Target, a DUF1905 domain-containing protein from Microbacteriaceae: MTGATHTFSAALWLWDFEGGTAWVFATLPERASDAIANVPRAPKPGFGSIRVDVILGGSRWSTSIFPDSKMGRYILPIKKAVRKAEGVDVDDTVEITVTTMD
Starting binder, an antibody Fv with heavy chain (H:) and light chain (L:): VH: DVQLQESGPGLVKPSQSLSLTCSVTGYSSSTDYLWSWIRQFPGNKLEWMGYIYEEVPIGFNPSLKSRFSITRDTSKNQFFLKLNSVTTEDTATYYCTRVDLSIGGMDFWGQGTSVTVSS VL: DIQLTQTTSSLSASLGDRVTISCRASQDISNYLNWYQQKPDGTVKLLIYYASNLHSGVPSRFTASGSGRDYSLAISNLEQEDIATYFCQQYGSLPTTFGGGTKLEIK

Modelled complex:
Amino acid sequence: MTGATHTFSAALWLWDFEGGTAWVFATLPERASDAIANVPRAPKPGFGSIRVDVILGGSRWSTSIFPDSKMGRYILPIKKAVRKAEGVDVDDTVEITVTTMD
Amino acid sequence: DVQLQESGPGLVKPSQSLSLTCSVTGYSSSTDYLWSWIRQFPGNKLEWMGYIYEEVPIGFNPSLKSRFSITRDTSKNQFFLKLNSVTTEDTATYYCTRVDLSIGGMDFWGQGTSVTVSS
Amino acid sequence: DIQLTQTTSSLSASLGDRVTISCRASQDISNYLNWYQQKPDGTVKLLIYYASNLHSGVPSRFTASGSGRDYSLAISNLEQEDIATYFCQQYGSLPTTFGGGTKLEIK
């Protein structure tokens, strides 16, 4: 069963822990995040992550989005392979489509 | 069934780097699970070190500061720990674990590997 | 960081007994608490997730309850195989943390 589809633009950002591994993410906008968070679901014993299908340019893959309680939004990891395939990098704004699963 | 197995040196000298491998056998969907390193000190205290999702680290214990890194090679079904600048306080048994995202629990643990930091 | 306190570090009981192991969090963790069993050989199993849910394959004589800051694990009809150290873990806030453990012995 497929869930709702959300299309949005987001800038890719770098979470760089001092001296550690750098990670690249996109933040879902407030409207999409709220819509996803408000879908009734079975009791939530897990981390609150949501499985999604993602489209970014010509790339399609399945992954999870994770809640960031500080921002009240979901974050989506963007793999290096996808960034290389699409010619995008940190600070670029990209159009992303996510479809929630389950 | 899924099995996790830690491997690496049992003895490391102070100021060197500790590197461990967790080999995962059996079926594991990459989108349903986190992978984690836990260590247990003498005296039984457990400490979480970090989480990785697919090939992206998504959390780590700030107590490790910048000394710790976690990486994963999905093609080999392995993930790795590196801990730089070790001291005798890093002497512990190191476990790798799988975390089921839907339940929030570490549903499989490796058998643990003992690491002693000593000159 | 959220601290978990298991005030009883060791307890001794007889076969067939019922025991209760407590875990208190330094703040409300909203049922984001798991219980683990560590056997003497070091093997670790998940027993309980999300405060009260029995993990698959765990005997029904294990039960758990709690809310807010106070959680407990109960083991009834103690068996020899229950000799282990029991740990609680909170995952409501990073870093995820563990209790100090409660070692159960059968006399």
């Amino acid at each position: 069963m497929t869930g709702a589809t959300h299309t949005f633009s987001a800038a890719l950002w770098l979470w760089d822990f001092e001296g550690g591994t750098a990670w690249v993410f996109a933040t879902l906008p407030e409207r999409a995040s709220d819509a996803i968070a408000n879908v009734p679901r079975a009791p939530k014993p897990g981390f609150g992550s949501i499985r999604v299908d993602v489209i970014l340019g010509g790339s399609r893959w399945s992954t999870s989005i994770f809640p960031d309680s500080k921002m009240g939004r979901y974050i989506l990891p963007i793999k290096k392979a996808v960034r290389k395939a699409e010619g995008v990098d940190v600070d670029d704004t990209v159009e992303i489509t996510v479809t929630t699963m389950d | 069934d899924v099995q996790l197995q830690e491997s690496g040196p049992g003895l490391v000298k102070p100021s060197q780097s500790l590197s461990l491998t967790c080999s995962v056998t059996g079926y594991s969907s990459s989108t349903d699970y986190l992978w984690s390193w836990i260590r247990q000190f003498p005296g039984n205290k457990l400490e979480w070190m970090g989480y990785i999702y697919e090939e992206v680290p998504i959390g780590f214990n700030p107590s490790l500061k910048s000394r710790f890194s976690i990486t994963r090679d999905t093609s080999k079904n392995q993930f790795f720990l590196k801990l730089n600048s070790v001291t005798t306080e890093d002497t512990a048994t190191y476990y790798c674990t799988r975390v089921d995202l839907s339940i929030g629990g570490m549903d499989f643990w490796g058998q643990g590997t003992s690491v002693t930091v000593s000159s | 960081d959220i601290q978990l306190t298991q005030t009883t570090s060791s307890l001794s009981a007889s076969l067939g007994d019922r025991v209760t192991i407590s875990c208190r969090a330094s703040q409300d963790i909203s049922n984001y608490l798991n219980w683990y069993q560590q056997k003497p050989d070091g093997t670790v199993k998940l027993l309980i997730y999300y405060a009260s849910n029995l993990h698959s394959g765990v005997p029904s004589r294990f039960t758990a309850s709690g809310s807010g800051r106070d959680y407990s694990l109960a083991i009834s009809n103690l068996e020899q195989e229950d000799i282990a150290t029991y740990f609680c873990q909170q995952y409501g806030s990073l870093p995820t943390t563990f209790g100090g453990g409660t070692k159960l012995e059968i006399k």

Numbering runs sequentially along each chain. Binder residues and edits carry H: or L:; residues without a prefix belong to the target.

The site joins a strand surface rich in aromatics (Trp15, Phe17, Trp23, Phe25, Phe66) to a loop running from Lys44 to Phe47, with the positive charge of Arg51 nearby. In the starting design, CDR-H2 lay across the strands, while CDR-H3 and the light chain met the loop. H:Asp32 in CDR-H1 formed a salt bridge with Arg51.

The structures here are models, and every statement about binding is a prediction drawn from them, not a measurement.

## Mutant 1

The edits were H:V56W and H:I58L in CDR-H2, and L:Y50H in CDR-L2. H:Val56 had packed on Trp23, Phe25 and Pro77, H:Ile58 on Phe66, and L:Tyr50 on Lys44 and Pro45.

Predicted binding was essentially unchanged, so the starting design remained the incumbent. H:Trp56 traded Phe25 for Lys79, H:Leu58 kept Phe66, and L:His50 kept only Pro45. New hydrogen bonds from H:Asp32 to Ser64 and H:Tyr53 to Arg51 may have offset the losses.

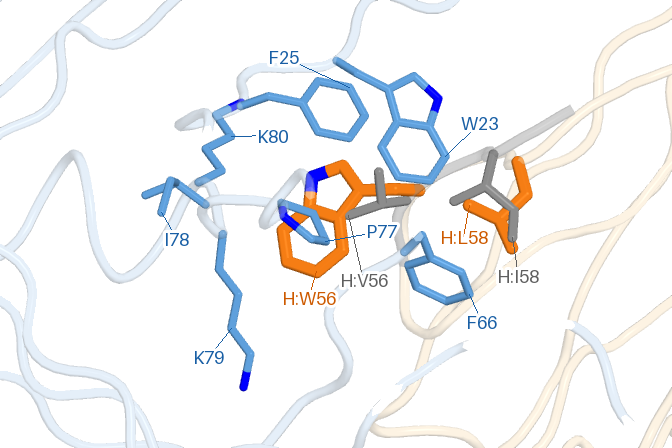
H:V56W and H:I58L near Trp23, Phe25 and Phe66, with old side chains in gray, new ones in orange and the target in blue. The close-ups each come from a single predicted structure, whose polar contacts are dashed; the text follows the consensus of the predictions, so the two can differ.

## Mutant 2

Three CDR-H2 edits were made to the starting design: H:V56A, H:I58L and H:F60L. H:Val56 and H:Ile58 had the contacts just described; H:Phe60 packed on Trp15 and Phe17.

This mutant is expected to be a much stronger binder, and it became the incumbent. H:Ala56 kept Trp23 and Pro77, H:Leu58 added Phe25 to Phe66, and H:Leu60 exchanged Trp15 for Thr21. Smaller side chains at 56 and 60 possibly let the loop fit the strands more closely, but the edits' separate shares are unknown.

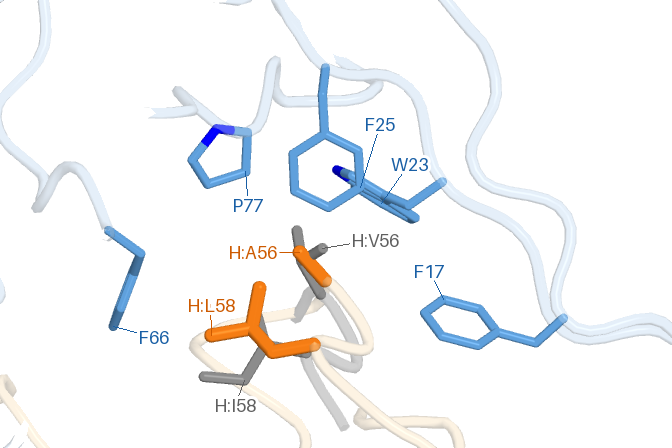
H:V56A and H:I58L beside Trp23, Phe25, Phe66 and Pro77.

## Mutant 3

The edits were H:P57W and H:L60I in CDR-H2, H:I103N in CDR-H3 and L:Y32A in CDR-L1. In the incumbent, H:Pro57 packed on Phe17, Thr21 and Trp23, and H:Leu60 on Phe17 and Thr21. H:Ile103 and L:Tyr32 only grazed Pro45 and Gly46.

The predicted effect was strongly negative, and the incumbent stayed. The model gave no reliable placement, so there were no new contacts to read. Tryptophan's bulk at 57 may have been hard to fit against the strands.

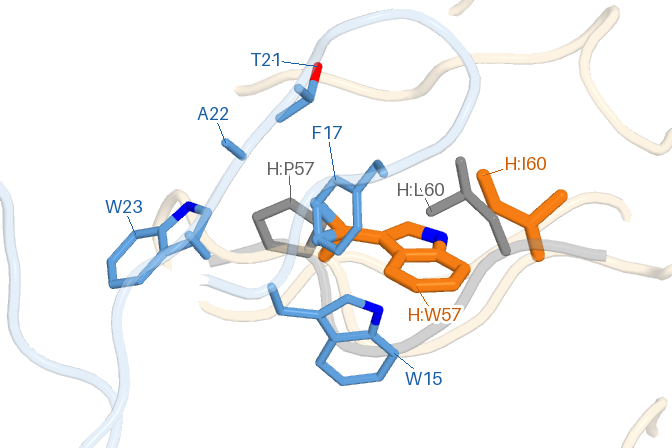
H:P57W and H:L60I beside Phe17, Thr21 and Trp23.

## Mutant 4

This mutant combined H:L34G in CDR-H1, H:L58T in CDR-H2, and H:V99P and H:S102G in CDR-H3. H:Leu34 and H:Val99 packed on Phe47, H:Leu58 packed on Phe25 and Phe66, and the backbone of H:Ser102 hydrogen-bonded with that of Gly46.

The set is predicted to impair binding severely; the incumbent was kept. No dependable complex emerged. Glycine at 34 and threonine at 58 offer less nonpolar surface to the aromatics, a plausible part of the loss.

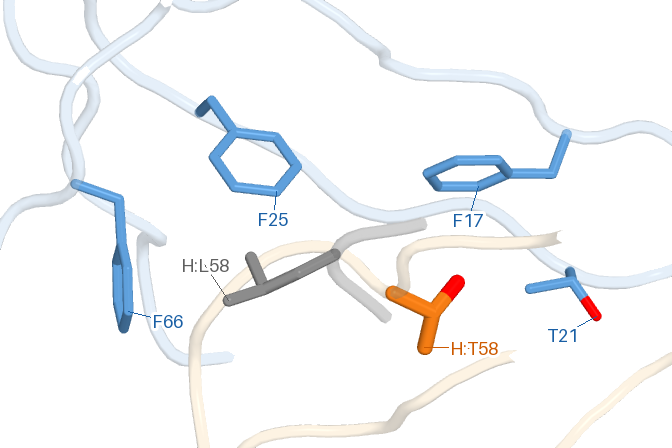
H:L58T, laid onto the earlier design's pose, near Phe25 and Phe66.

## Mutant 5

The edits were H:E54D in CDR-H2, H:I103G in CDR-H3 and L:Y32N in CDR-L1. H:Glu54 hydrogen-bonded to Thr63, while H:Ile103 and L:Tyr32 made only slight contact with Pro45 and Gly46.

Predicted binding was clearly reduced, though not drastically, and the incumbent stood. H:Asp54 gave up Thr63 for a salt bridge with Lys79, H:Ala56 lost Pro77, and L:Tyr91 gained Gly46. The shorter acid perhaps could not serve Thr63 as well, and the new charge pair evidently did not compensate.

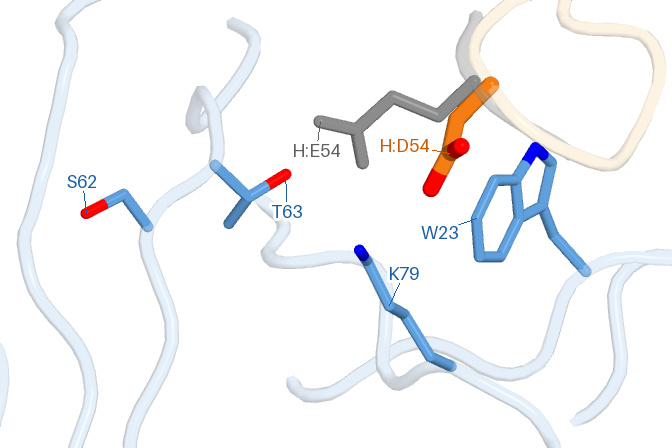
H:E54D near Thr63 and Lys79.

## Mutant 6

Here H:E55L, H:P57V and H:L58Q changed CDR-H2, and L:Y91F changed CDR-L3. H:Glu55 packed on Trp23, H:Pro57 on Phe17, Thr21 and Trp23, and H:Leu58 on Phe25 and Phe66. L:Tyr91 packed on Phe47 and hydrogen-bonded to the backbone of Pro45.

This mutant is expected to be a far weaker binder, so the incumbent held. Its pose could not be trusted. Polar glutamine probably suits the Phe25 and Phe66 surface poorly, and phenylalanine at L:91 lacks the hydroxyl that tyrosine brings.

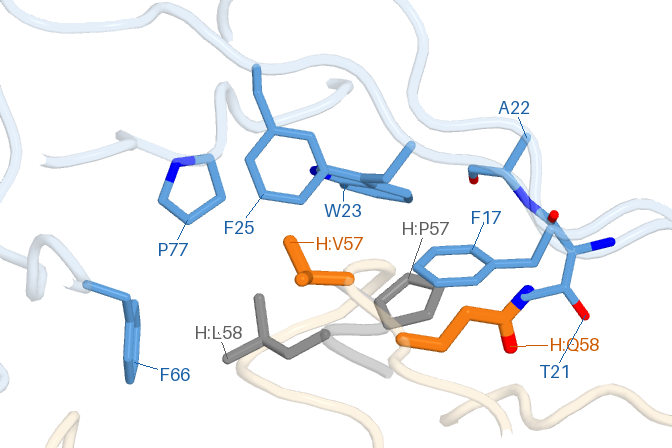
H:P57V and H:L58Q, laid onto the earlier design's pose, near Phe17, Trp23, Phe25 and Phe66.

## Mutant 7

H:A56V, H:P57I and H:L58I altered three neighbors in CDR-H2, with H:G104N in CDR-H3. H:Ala56 packed on Trp23 and Pro77; H:Pro57 and H:Leu58 had their usual strand contacts; H:Gly104 lay lightly against Pro45, Gly46 and Phe47.

The combination is predicted to diminish binding greatly, leaving the incumbent in place. Without a confident model, the contacts cannot explain why. Added bulk at 56 and 104 is one possible cause.

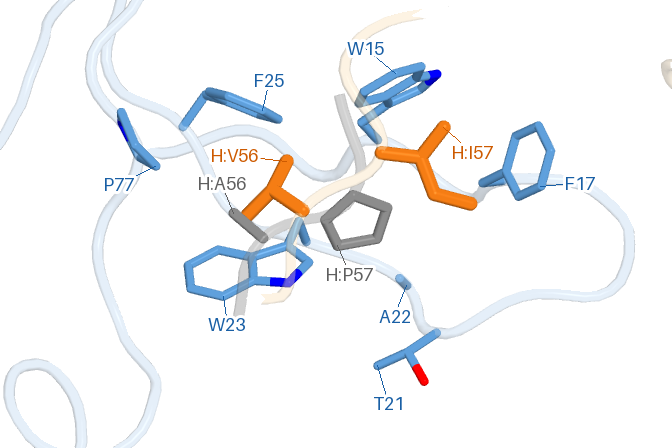
H:A56V and H:P57I near Phe17, Trp23 and Pro77.

## Mutant 8

The edits were H:D32S in CDR-H1, H:Y51Q in CDR-H2, and H:L101H and H:S102Y in CDR-H3. H:Asp32 had a salt bridge with Arg51 and a hydrogen bond to Ser64. H:Tyr51 packed on Phe47, H:Leu101 packed on Phe47 and Phe66, and the backbones of H:Leu101 and H:Ser102 bonded with those of Phe47 and Gly46.

Predicted binding was sharply reduced, and the incumbent remained. H:Ser32 and H:Gln51 made no lasting target contact. H:His101 and H:Tyr102 kept the backbone bonds and added hydrogen bonds to Ser64, with H:Tyr102 also packing on Arg51. Losing the negative charge opposite Arg51 likely mattered more than these gains.

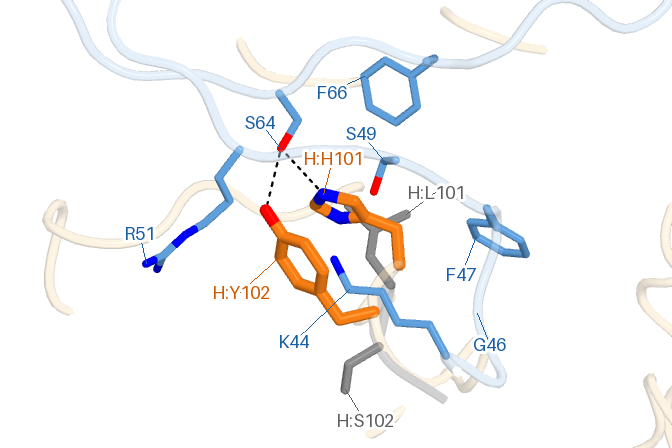
H:L101H and H:S102Y near Phe47, Arg51, Ser64 and Phe66.

## Mutant 9

H:A56V and H:L60F restored the starting residues at two CDR-H2 positions, and H:I103G changed CDR-H3. H:Ala56 packed on Trp23 and Pro77, H:Leu60 on Phe17 and Thr21; H:Ile103 was peripheral.

The predicted effect was negative and large; the incumbent was retained. H:Val56 regained Phe25, but H:Phe60 lost Thr21, as did H:Pro57, and H:Leu58 lost Phe25. The larger side chains may have crowded their neighbors, though H:I103G could have contributed.

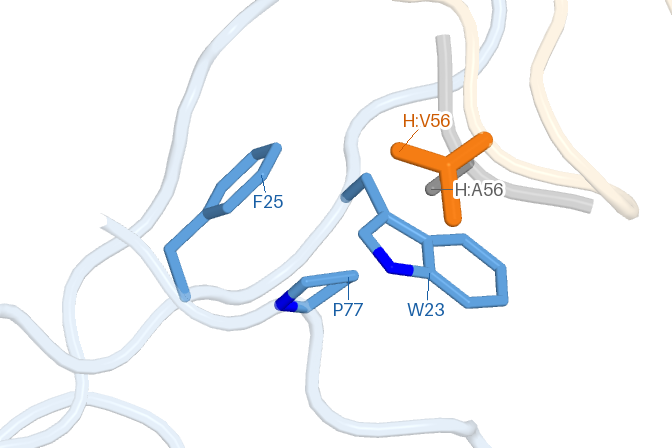
H:A56V beside Trp23, Phe25 and Pro77.

## Mutant 10

This mutant carried H:A56L, H:L58V and H:L60V in CDR-H2, plus H:L101H in CDR-H3. The old residues covered Trp23 and Pro77 (56), Phe25 and Phe66 (58), Phe17 and Thr21 (60), and Phe47 and Phe66 (101).

It is expected to be a much weaker binder, so the incumbent carried on. The modelled interface was too uncertain to interpret. Valine reaches less far than leucine, which may have thinned the packing at 58 and 60.

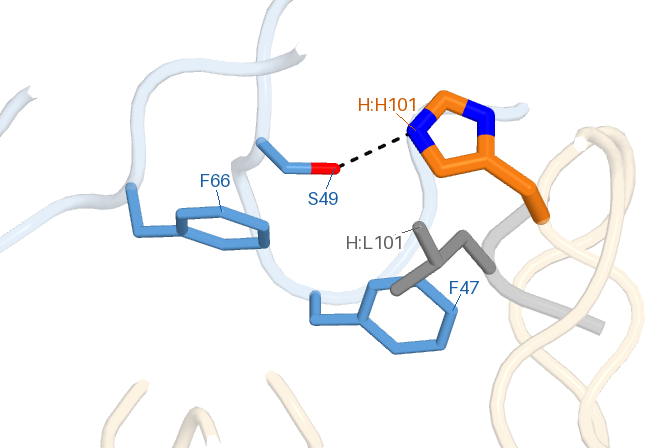
H:L101H near Phe47 and Phe66.

## Mutant 11

The edits were H:Y53L in CDR-H2, H:I103F in CDR-H3 and L:Y32F in CDR-L1. H:Tyr53 packed on Ser64 and Phe66 and hydrogen-bonded to Arg51, Ser64 and the Ser64 backbone. The other two residues sat at the margin, near Pro45 and Gly46.

These edits are predicted to impair binding badly, and the incumbent was unchanged. No credible pose was found. Leucine's side chain cannot hydrogen-bond, a likely handicap beside Ser64.

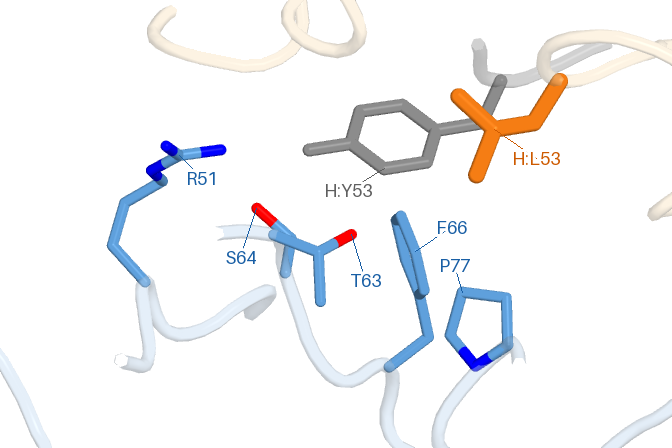
H:Y53L near Arg51, Ser64 and Phe66.

## Mutant 12

H:G59L and H:L60Y were made in CDR-H2, H:S102P and H:G104D in CDR-H3. H:Gly59 lay close to Phe17, H:Leu60 packed on Phe17 and Thr21, H:Ser102 shared its backbone bond with Gly46, and H:Gly104 lightly met Pro45 through Phe47.

Predicted binding fell steeply; the incumbent survived. The model could not settle on an arrangement. Larger side chains in place of both glycines may have clashed with a close-fitting surface.

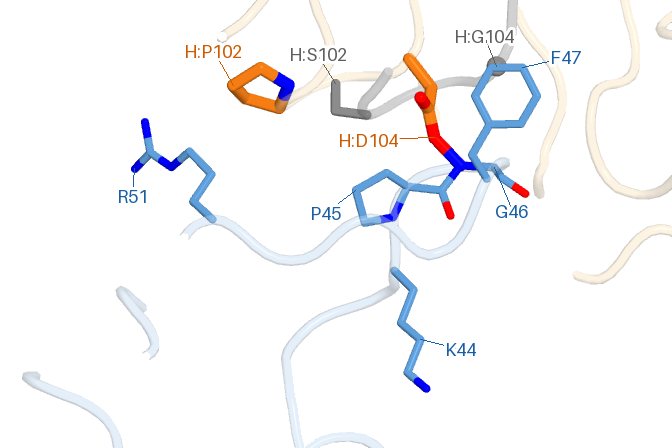
H:G104D and H:S102P near Pro45, Gly46 and Phe47.

## Mutant 13

The edits were H:Y51W in CDR-H2, H:S102D and H:I103V in CDR-H3, and L:Y49R in the light-chain framework. H:Tyr51 packed on Phe47, H:Ser102 had its backbone bond with Gly46, H:Ile103 had marginal contact, and L:Tyr49 packed on Pro45.

The combination is predicted to boost binding, by a clear margin, and it became the incumbent. H:Asp102 kept the backbone bond and formed salt bridges with Lys44 and Arg51. H:Trp51 still packed on Phe47, H:Val103 stayed marginal, and L:Arg49 made no steady contact. The acid's charge suits this positive patch and probably helped, but no mutant tested it alone.

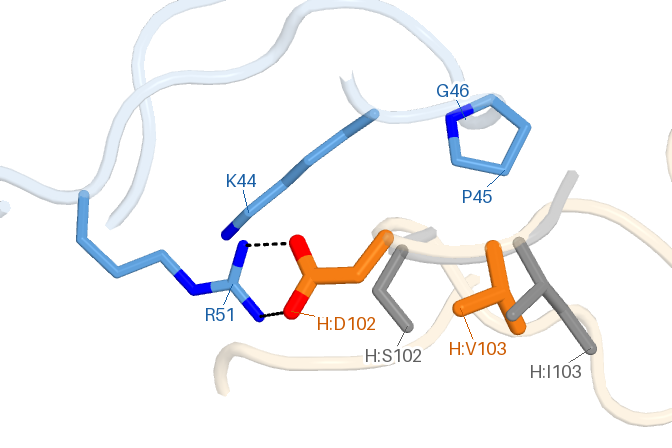
H:S102D and H:I103V near Lys44, Gly46 and Arg51.

## Mutant 14

Made on the new incumbent, the edits were H:L58I and H:G59D in CDR-H2, H:D102E in CDR-H3 and L:Y91D in CDR-L3. H:Leu58 packed on Phe25 and Phe66, H:Gly59 lay near Phe17, H:Asp102 held Lys44 and Arg51, and L:Tyr91 packed on Phe47 and bonded to the Pro45 backbone.

The predicted effect was heavily negative, and the incumbent stayed. H:Ile58 kept both phenylalanines, but H:Glu102 lost both salt bridges and the Gly46 bond, and L:Asp91 lost its hydrogen bond. H:Glu54 and H:Leu101 also lost contacts. The longer acid apparently did not fit where aspartate had.

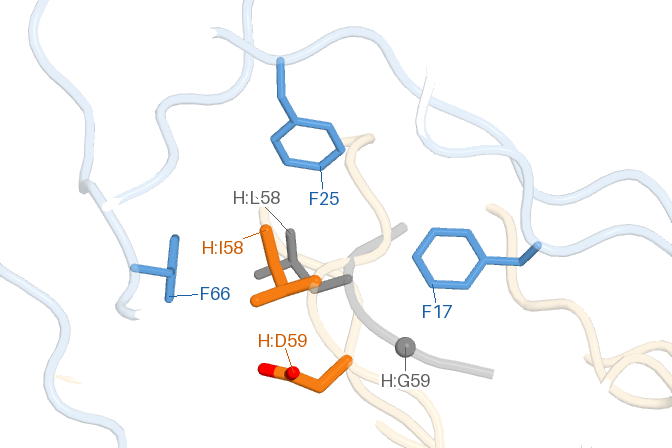
H:L58I and H:G59D near Phe17, Phe25 and Phe66.

## Mutant 15

H:T31V in CDR-H1 was joined by H:L101F and H:G104L in CDR-H3. H:Thr31 skirted Arg51 and residues 62 to 64, H:Leu101 packed on Phe47 and Phe66 and shared a backbone bond with Phe47, and H:Gly104 lay lightly on the loop.

This is expected to be a far weaker binder, and the incumbent was kept. The placement was unreliable. The extra size at 101 and 104 may have been too much for the space by Phe47.

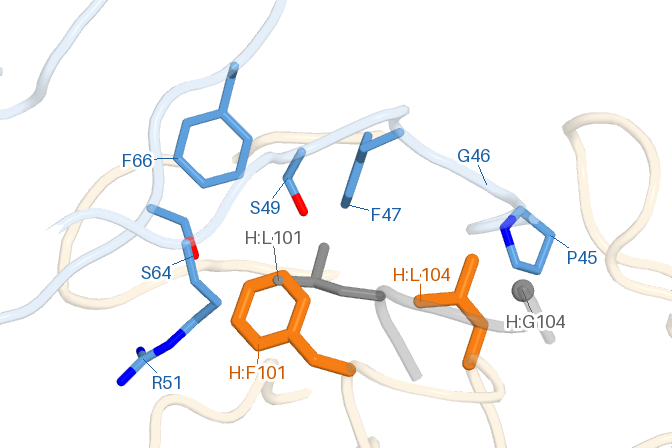
H:L101F and H:G104L near Pro45, Phe47 and Phe66.

## Mutant 16

The edits were H:Y53Q and H:L60A in CDR-H2, and L:Y91F in CDR-L3. H:Tyr53 bonded to Ser64 and packed on Phe66, H:Leu60 packed on Phe17 and Thr21, and L:Tyr91 packed on Phe47 and bonded to the Pro45 backbone.

Binding is predicted to suffer greatly, so the incumbent was not displaced. Again no pose was secure. Glutamine lacks tyrosine's aromatic ring, and alanine offers little surface to Phe17; either could have contributed.

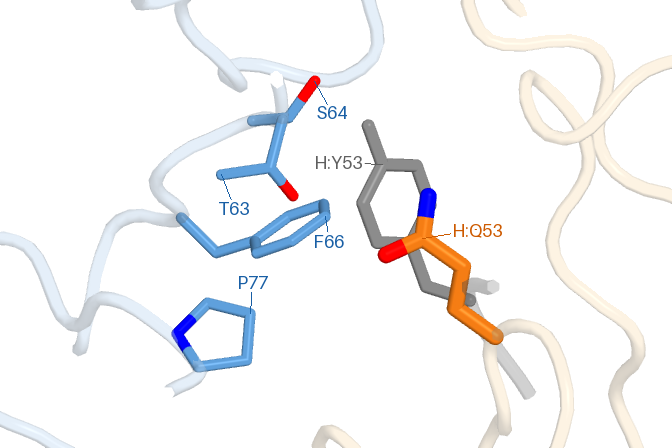
H:Y53Q near Ser64 and Phe66.

## The final design

The best design overall was Mutant 13, predicted to bind far more strongly than the start.

Final binder: VH: DVQLQESGPGLVKPSQSLSLTCSVTGYSSSTDYLWSWIRQFPGNKLEWMGWIYEEAPLGLNPSLKSRFSITRDTSKNQFFLKLNSVTTEDTATYYCTRVDLDVGGMDFWGQGTSVTVSS VL: DIQLTQTTSSLSASLGDRVTISCRASQDISNYLNWYQQKPDGTVKLLIRYASNLHSGVPSRFTASGSGRDYSLAISNLEQEDIATYFCQQYGSLPTTFGGGTKLEIK

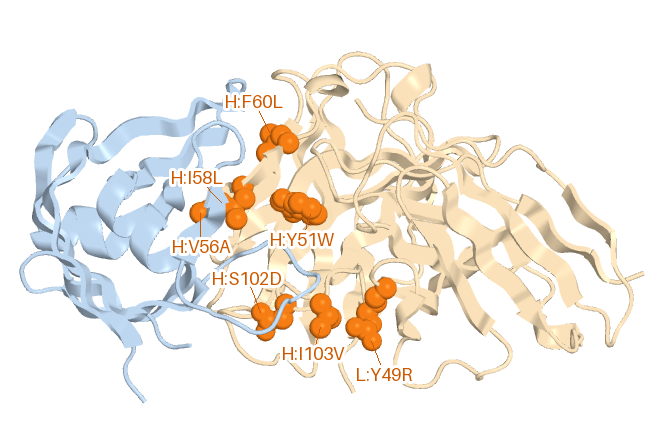
The whole final complex, with the target pale blue, the binder pale orange and side chains changed from the start shown as orange spheres.

## What this target wants from a binder

The predictions favor a compact, mostly nonpolar CDR-H2 against the strands: alanine at H:56, proline at H:57, and leucine at H:58 and H:60. Larger residues at 56 never improved on alanine, and every replacement tried for H:Pro57 or H:Leu60 came in a losing set. H:Leu58 is less certain, since isoleucine kept its contacts in Mutant 14. H:Tyr53 appears valuable for joining an aromatic ring to hydrogen bonding at Ser64, and H:Glu54 for reaching Thr63.

Around the loop, Phe47 favors nonpolar or aromatic partners: leucine at H:101, tryptophan or tyrosine at H:51, and tyrosine at L:91, which also bonds to the Pro45 backbone. Near Lys44 and Arg51, negative charge looks useful, with aspartate at H:32 and H:102. Length seems to matter as well, since glutamate at H:102 lost those contacts.

The predictions advise against bulk at H:59 and H:104, polar residues facing Phe25 and Phe66, and loss of the acid at H:32. Because edits always came in groups, these are patterns to test singly, not settled rules.